# Sequence variants of a minibinder against a Chitinophaga polyketide cyclase / dehydrase

The target is the polyketide cyclase / dehydrase and lipid transport protein from Chitinophaga.

Target sequence: MRSCLLTLICTITLTATLFAQSSPDVAGVKFGVLSEGIRVTYRVTPDALERNWLDTGNRKIDSSVVKLSAAQWQRSRFVIDSIPSLLLTAGATTHSWGCLSCRDQPVILVEVAFTDKRRVMSYRIDSDTSRIPEVIRRYVSNVENAVTQLINDSNKKK

Starting binder sequence: GEEDDREMFGRALTKSELIRVMKRILRFLRGLPGIAGDVIDRIMKLLPKRNRRLIRENKDKLKEALEEEREKYGVDKEVVERFIRAVEEVD

Predicted starting complex, target first:
């Protein structure tokens, strides 16, 4: 009777641990600025910062890849590891925040790429952040700061 | 417009076109001060020699235009200062 109870407790504990680790794997996050004429994006993965300038036809105007050191990845990994749940769980109908058509202001792109089934969730965010949920605003600001720091690190080697 | 933004990398611009394009780029950057420097640096690297020369010949007018645009649209002062510095340092 004691052995059956211990076996049951261990089984339940092991199962609960497995469910706690079932969050979707994220392969990378693309952060960008969109206008009618030019699209500028920065894709963060564990290995690299990928910069792309695209025209409205998605033709590449310019691109570069900066490989990340371990230290650079450790400072930037929150971009993947700490994505707000809103960006992971938004339904098919929630792809934007703020008023994207109110002015000719730039639109922020956030795109979450998952390793599972090659899923991508793409969001358009008003650059006027006063209309944006605070958790999204903070994340976008922190991602921009991280990307800026990675760019500055790359420029110091010139 | 959109075509002017792309054509600054492909053809010679007039002075009026250059000023208009530079103002539009500043408005584009107003919401993203952290990456503005990278975008500005890329623009300056990609400009053909003839458009870089046009910038050199019109530095004072471009700086004045960028400051006017900053005031009109409330662009972050750091972004404008970064852009003015790039204008001053163009090859």
């Amino acid at each position: 009777m004691r052995s059956c109870l211990l076996t049951l407790i261990c089984t339940i504990t092991l199962t609960a641990t497995l469910f706690a680790q079932s969050s979707p794997d994220v392969a990378g996050v693309k952060f960008g600025v969109l206008s009618e004429g030019i699209r500028v994006t920065y894709r963060v993965t564990p290995d690299a910062l990928e910069r792309n300038w695209l025209d409205t036809g998605n033709r590449k105007i310019d691109s570069s890849v900066v490989k990340l050191s371990a230290a650079q990845w450790q400072r930037s990994r929150f971009v993947i590891d700490s994505i707000p749940s809103l960006l992971l769980t938004a339904g098919a109908t929630t792809h934007s925040w703020g008023c994207l058509s109110c002015r000719d202001q730039p639109v922020i792109l956030v795109e979450v790429a998952f390793t599972d089934k090659r899923r991508v969730m793409s969001y358009r965010i008003d650059s006027d952040t006063s209309r944006i949920p605070e958790v999204i605003r903070r994340y976008v600001s922190n991602v921009e700061n991280a990307v800026t720091q990675l760019i500055n690190d790359s420029n110091k080697k010139k | 417009g959109e075509e002017d933004d792309r054509e600054m990398f492909g053809r010679a611009l007039t002075k009026s076109e250059l000023i208009r394009v530079m103002k539009r780029i500043l408005r584009f950057l107003r919401g993203l001060p952290g990456i503005a420097g990278d975008v500005i640096d890329r623009i300056m690297k990609l400009l053909p020699k003839r458009n870089r020369r046009l910038i050199r010949e019109n530095k004072d007018k471009l700086k004045e235009a960028l400051e006017e645009e900053r005031e009109k649209y409330g662009v972050d002062k750091e972004v404008v200062e970064r852009f003015i510095r790039a204008v001053e340092e163009v090859d």

All structures and outcomes described here are computed predictions, and none has been tested experimentally.

1. D41Q/L46Q is computed to be unfavorable relative to the starting design. In binder helix 3, Leu46 rests against target Asp62, while Asp41 has no consistent partner. The variant cannot be placed reliably on the target, so its contacts offer no explanation and neither mutation can be singled out. The starting design is retained.

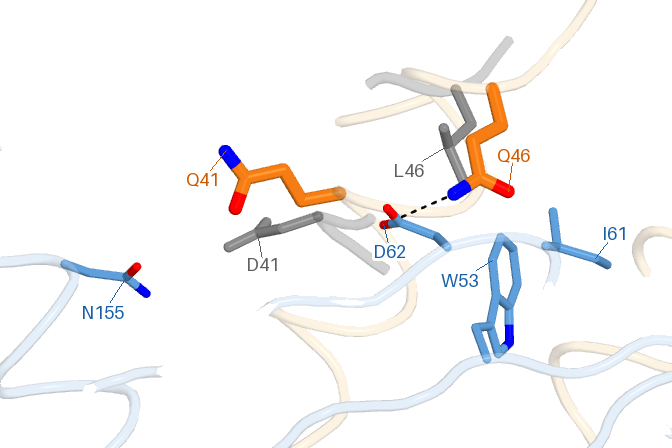
D41Q/L46Q with target Trp53, Ile61, Asp62 and Asn155; in the close-ups, old side chains are gray, new ones orange and target residues blue. Each close-up shows one of several predicted models, with close polar atoms joined by dashes; the description keeps to bonds found in a majority of the models.

2. F28L/G34H leaves the modelled interaction about the same. In binder helix 2, Leu28 covers target Val33 and Ser35 as the phenylalanine does. Binder His34, in the following loop, preserves the backbone hydrogen bonds to target Glu144 and Thr148 and adds a hydrogen bond to Asn145. The survival of the original contacts at both sites may explain the neutral result. Neither mutation is kept.

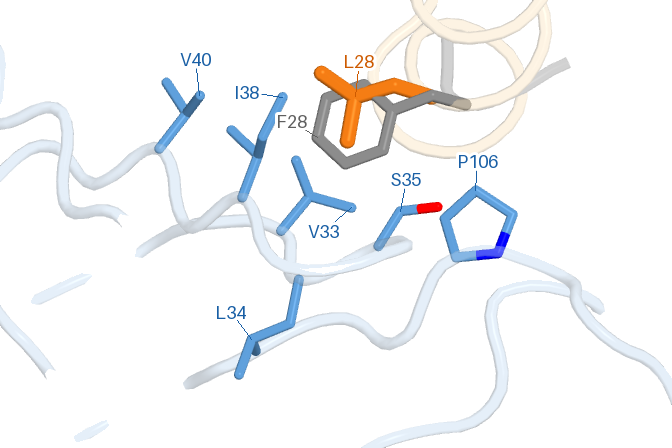
F28L with target Val33, Leu34, Ser35, Ile38, Val40 and Pro106.

3. E2D/V39S/R42L comes out behind in the prediction and is dropped. Binder Glu2 originally lies near the like-charged target Glu36. In helix 3, binder Val39 contacts target Val40 and Trp53, and binder Arg42 lies against target Arg51 and Trp53 while bonding to Asp62 and Ser64. A polar serine on a hydrophobic patch and the removal of a salt bridge could both be costly, but the variant's position is too uncertain to confirm either.

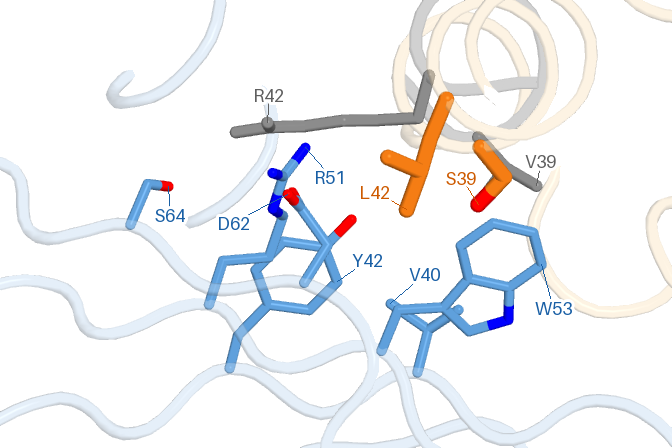
V39S and R42L with target Val40, Arg51, Trp53, Asp62 and Ser64.

4. D38E/D41P/L46I is disfavored by the calculation and is not kept. All three sites are in binder helix 3, where Asp38 forms a hydrogen bond with target Tyr42 and a salt bridge with target Arg51. The longer glutamate might misplace the carboxylate, and proline might distort the helix. No dependable binding mode emerges, so these remain inferences.

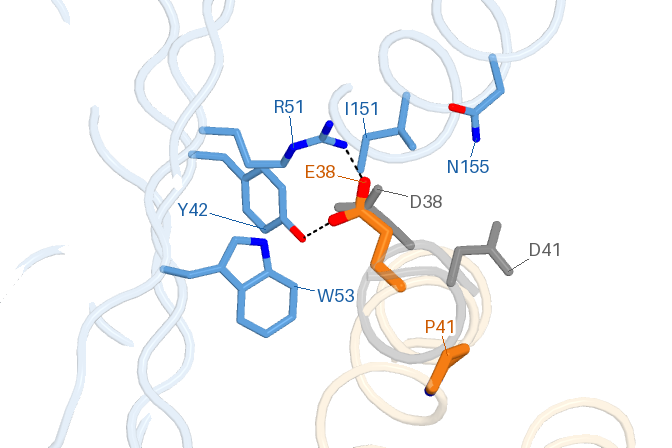
D38E and D41P with target Tyr42, Arg51, Trp53, Ile151 and Asn155.

5. With L32F, the modelled interaction gets stronger. In the binder loop between helices 2 and 3, Leu32 reaches only target Val33 and Glu144. Phenylalanine keeps these and extends to target Phe31, Pro106, Ile108 and Ser127, suggesting that its ring fills a largely hydrophobic pocket more completely. This becomes the best design so far.

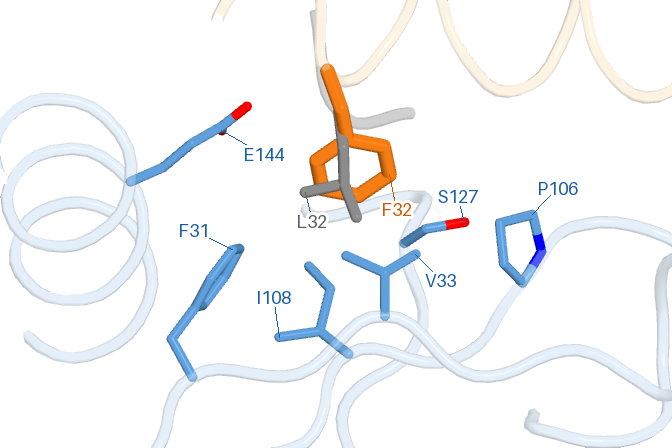
L32F among target Phe31, Val33, Pro106, Ile108, Ser127 and Glu144.

6. D4R makes essentially no difference to the prediction. Binder Asp4, in the N-terminal loop, sits near the negative charge of target Glu36. Arginine removes that pairing but finds no lasting partner, which suggests that the repulsion costs little. Asp4 stays in the binder.

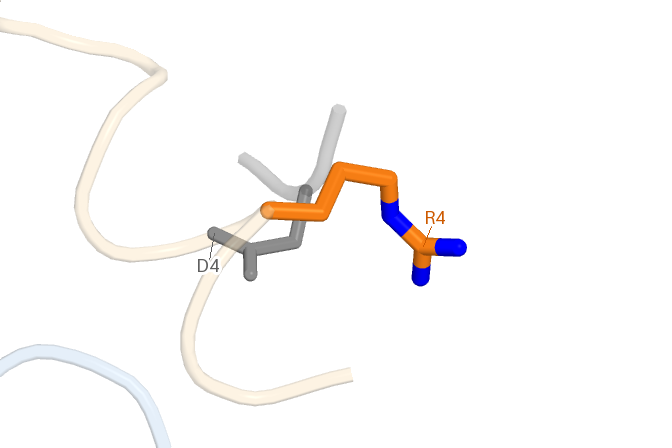
D4R, with the old binder overlaid on the new pose and no target residue near enough to draw.

7. F9L/L46I is computed to be favorable. In binder helix 1, Phe9 touches target Gly37, whereas Leu9 has no regular contact. Binder Leu46 lies against target Trp53 and Ile61, whereas Ile46 only grazes Trp53. These local losses do not explain the gain. It may be indirect, since binder Arg6 now meets target Trp53 and binder Arg27 forms a salt bridge with target Asp104. Both mutations are carried forward.

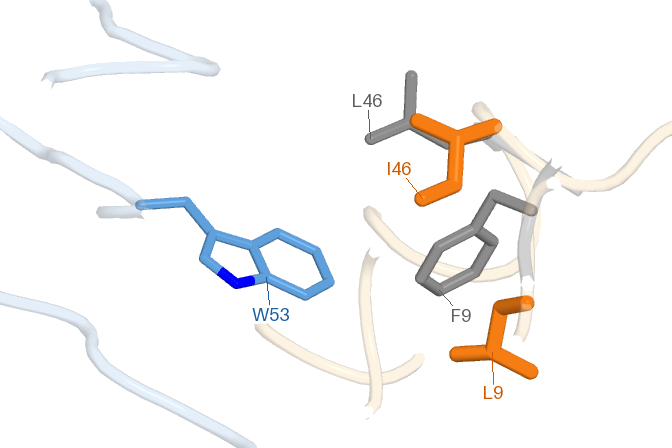
F9L/L46I with target Trp53, the old binder overlaid on the new pose.

8. I35V/D38L weakens the modelled interaction. At the start of binder helix 3, Val35 retains the isoleucine's contacts with target Phe31, Val33 and Tyr42 and adds Glu144. Binder Leu38 still sits against target Tyr42 and Ile151 but cannot make the aspartate's hydrogen bond to Tyr42 or salt bridge to Arg51. That polar loss is a plausible cause, though it is not isolated. Both mutations are discarded.

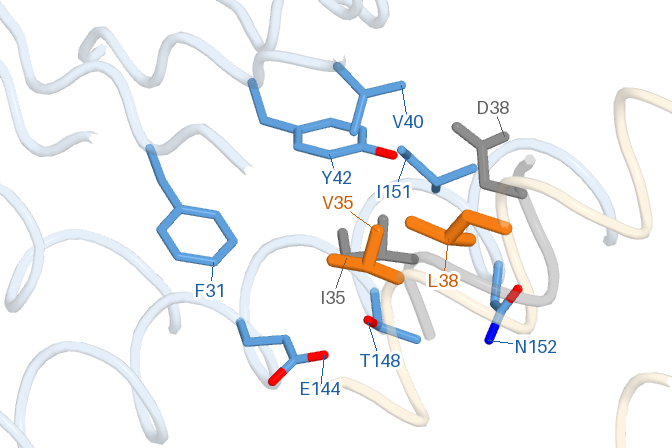
I35V/D38L with target Phe31, Tyr42, Glu144, Thr148 and Ile151.

9. F32L/V39F comes out far behind in the prediction and is set aside. Returning binder position 32 to leucine gives up target Ile108, Ser127 and Glu144, consistent with variant 5. Binder Phe39 reaches target Ile38 and Trp53 as well as Val40, but binder Asp38 loses its hydrogen bond to target Tyr42. The larger ring may unsettle the seating of helix 3.

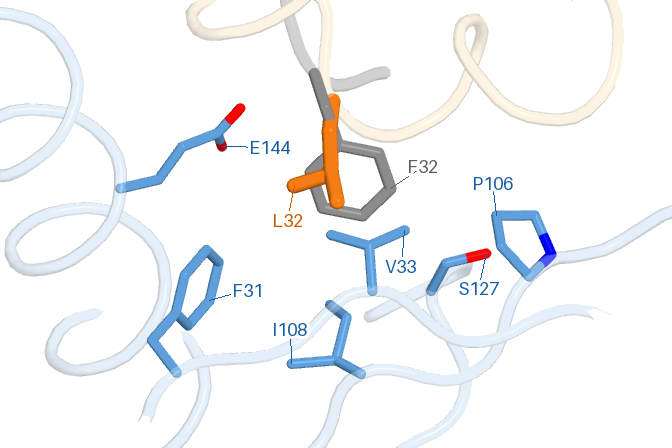
F32L among target Phe31, Val33, Pro106, Ile108, Ser127 and Glu144.

10. D4H is computed to be unfavorable. In the best design so far, binder Asp4 rests on target Gly37, which histidine only brushes. Binder Phe32 also loses touch with target Phe31. These small differences do not clearly account for the result, and the aspartate is retained.

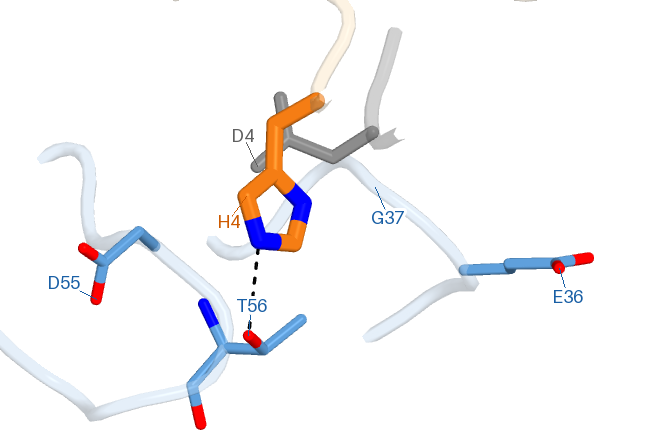
D4H with target Glu36, Gly37, Asp55 and Thr56.

11. D5L/I35L/I43L is favored by the calculation. In binder helix 1, Asp5 contacts target Gly37, whereas Leu5 lies against target Ile38, Trp53 and Ile61, a hydrophobic surface that should suit it. Binder Leu35 keeps target Tyr42 but leaves Phe31 and Val33, and binder Leu43 meets target Trp53 as the isoleucine does. The binder also shifts, and the gain cannot be assigned to one mutation. All three are carried forward.

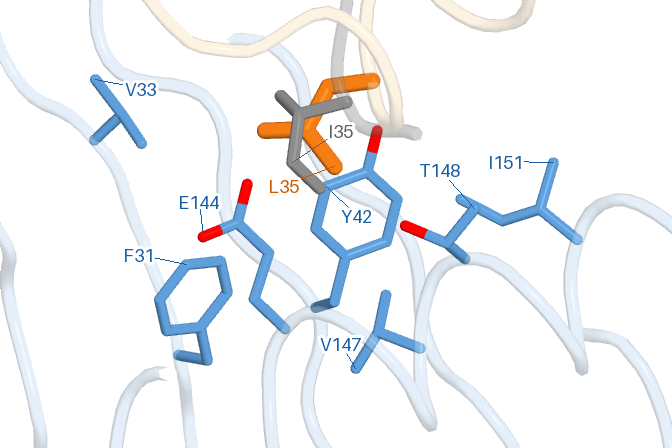
I35L with target Phe31, Val33, Tyr42, Glu144, Val147, Thr148 and Ile151.

12. With L9N/D38S, the modelled interaction gets much weaker. Binder Leu9 lies on target Trp53 in the best design so far, while the polar asparagine merely skims target Ile61. Binder Ser38 keeps target Ile151 but loses the bonds to Tyr42 and Arg51, presumably because it is short and uncharged. Either loss could contribute, and neither mutation is kept.

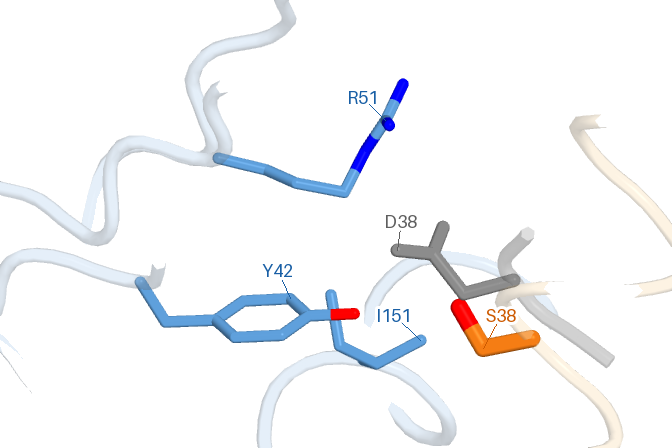
D38S with target Tyr42, Arg51 and Ile151.

13. F28A/R42Q comes out ahead in the prediction. Binder Phe28 spreads over target Val33, Leu34, Ser35, Ile38 and Val40; alanine keeps Ile38 and makes a backbone hydrogen bond to Ser35. Binder Gln42 gives up the arginine's salt bridge with target Asp62 and lies against target Arg51 and Trp53. The binder repositions, gaining hydrogen bonds from its Asp4 to target Trp53 and from its Leu5 backbone to target Gly37. Less bulk may let helix 2 settle differently, and a neutral side chain may suit the neighborhood of target Arg51, but these effects are not separated. Both mutations are kept.

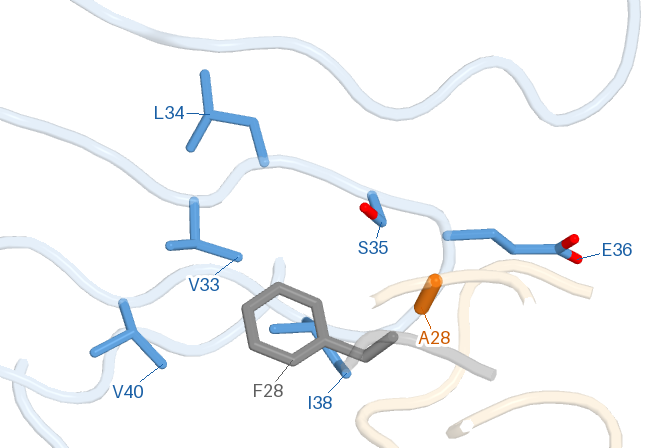
F28A with target Val33, Leu34, Ser35, Glu36, Ile38 and Val40.

14. R6Y/V39Y is strongly disfavored by the calculation and is dropped. In binder helix 1, Arg6 runs along target Trp53 and Ile61 and forms a salt bridge with Asp62; tyrosine retains only Ile61. Binder Tyr39 adds target Val40 to the valine's contacts with Ile38 and Trp53. The lost charge pair may matter, as may excess bulk at binder position 39, which would agree with variant 9.

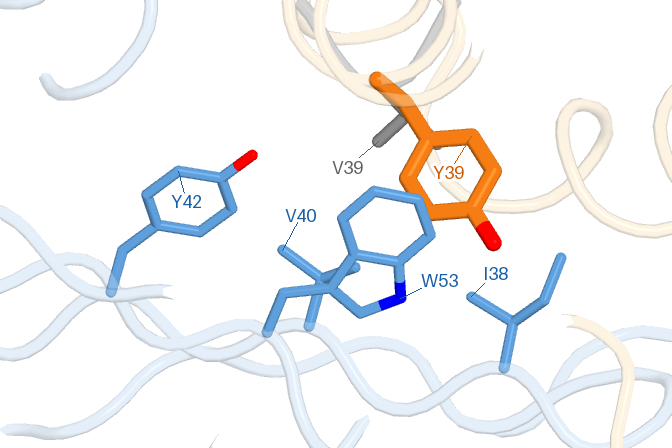
V39Y with target Ile38, Val40, Tyr42 and Trp53.

15. G34R/L35Y is computed to be highly unfavorable. Binder Arg34 gains a salt bridge to target Glu144 and a hydrogen bond to Asn145, but loses the glycine's backbone hydrogen bonds to Glu144 and Thr148. Binder Tyr35 adds contact with target Ile151 while losing its own backbone bond to Glu144. The binder moves, perhaps because the added bulk pushes its backbone off the target helix. Neither mutation is kept.

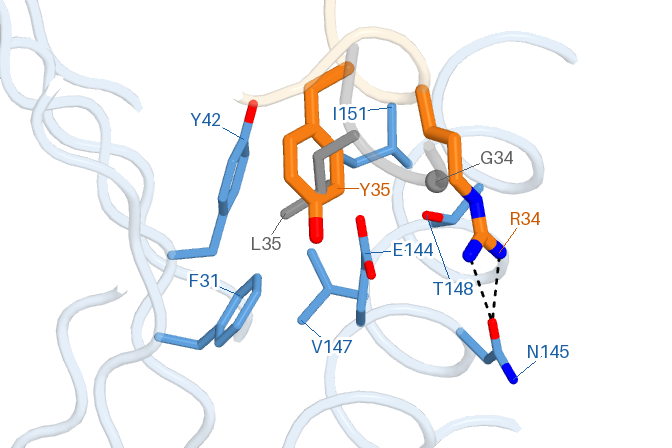
G34R/L35Y with target Phe31, Tyr42, Glu144, Asn145, Thr148 and Ile151.

The best design overall is variant 13, which carries D5L/F9L/F28A/L32F/I35L/R42Q/I43L/L46I. It comes out far ahead of the starting design in the prediction, and its interface is modelled with confidence.

Final binder sequence: GEEDLREMLGRALTKSELIRVMKRILRALRGFPGLAGDVIDQLMKILPKRNRRLIRENKDKLKEALEEEREKYGVDKEVVERFIRAVEEVD

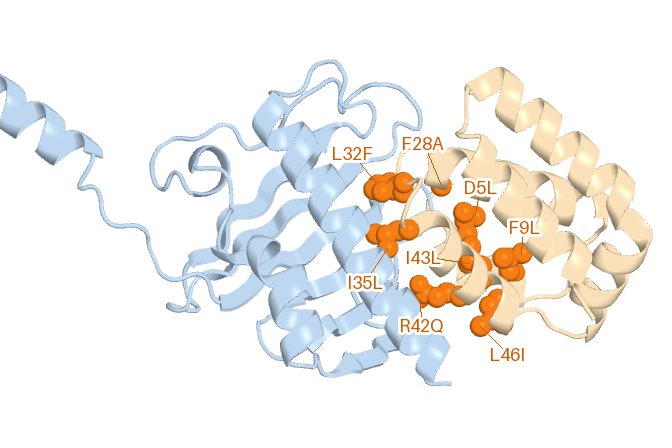
The final complex, with the target pale blue, the binder pale orange and side chains that differ from the start as orange spheres.

The predictions favor a binder that covers the hydrophobic face of the target's strands and makes a few well-placed polar bonds. The clearest preference is for phenylalanine over leucine at binder position 32, against target Phe31, Val33, Pro106 and Ile108. Most other preferences are inferred from combined mutations. Binder Gly34 and Leu35 present their backbone to the target helix at Glu144 and Thr148. Binder Asp38 supplies a short carboxylate for target Tyr42 and Arg51, and every variant replacing it is disfavored. Around target Ile38 and Trp53, the favored design uses aliphatic side chains at binder positions 5, 28, 39 and 43 and a neutral glutamine at 42, while binder Arg6 pairs with target Asp62.

The predictions argue against histidine at binder position 4 and against combinations that include an aromatic ring or serine at 39, tyrosine or valine at 35, asparagine at 9 or proline within helix 3. Added side-chain contacts do not by themselves improve the modelled interaction, particularly when they come at the expense of existing hydrogen bonds and salt bridges.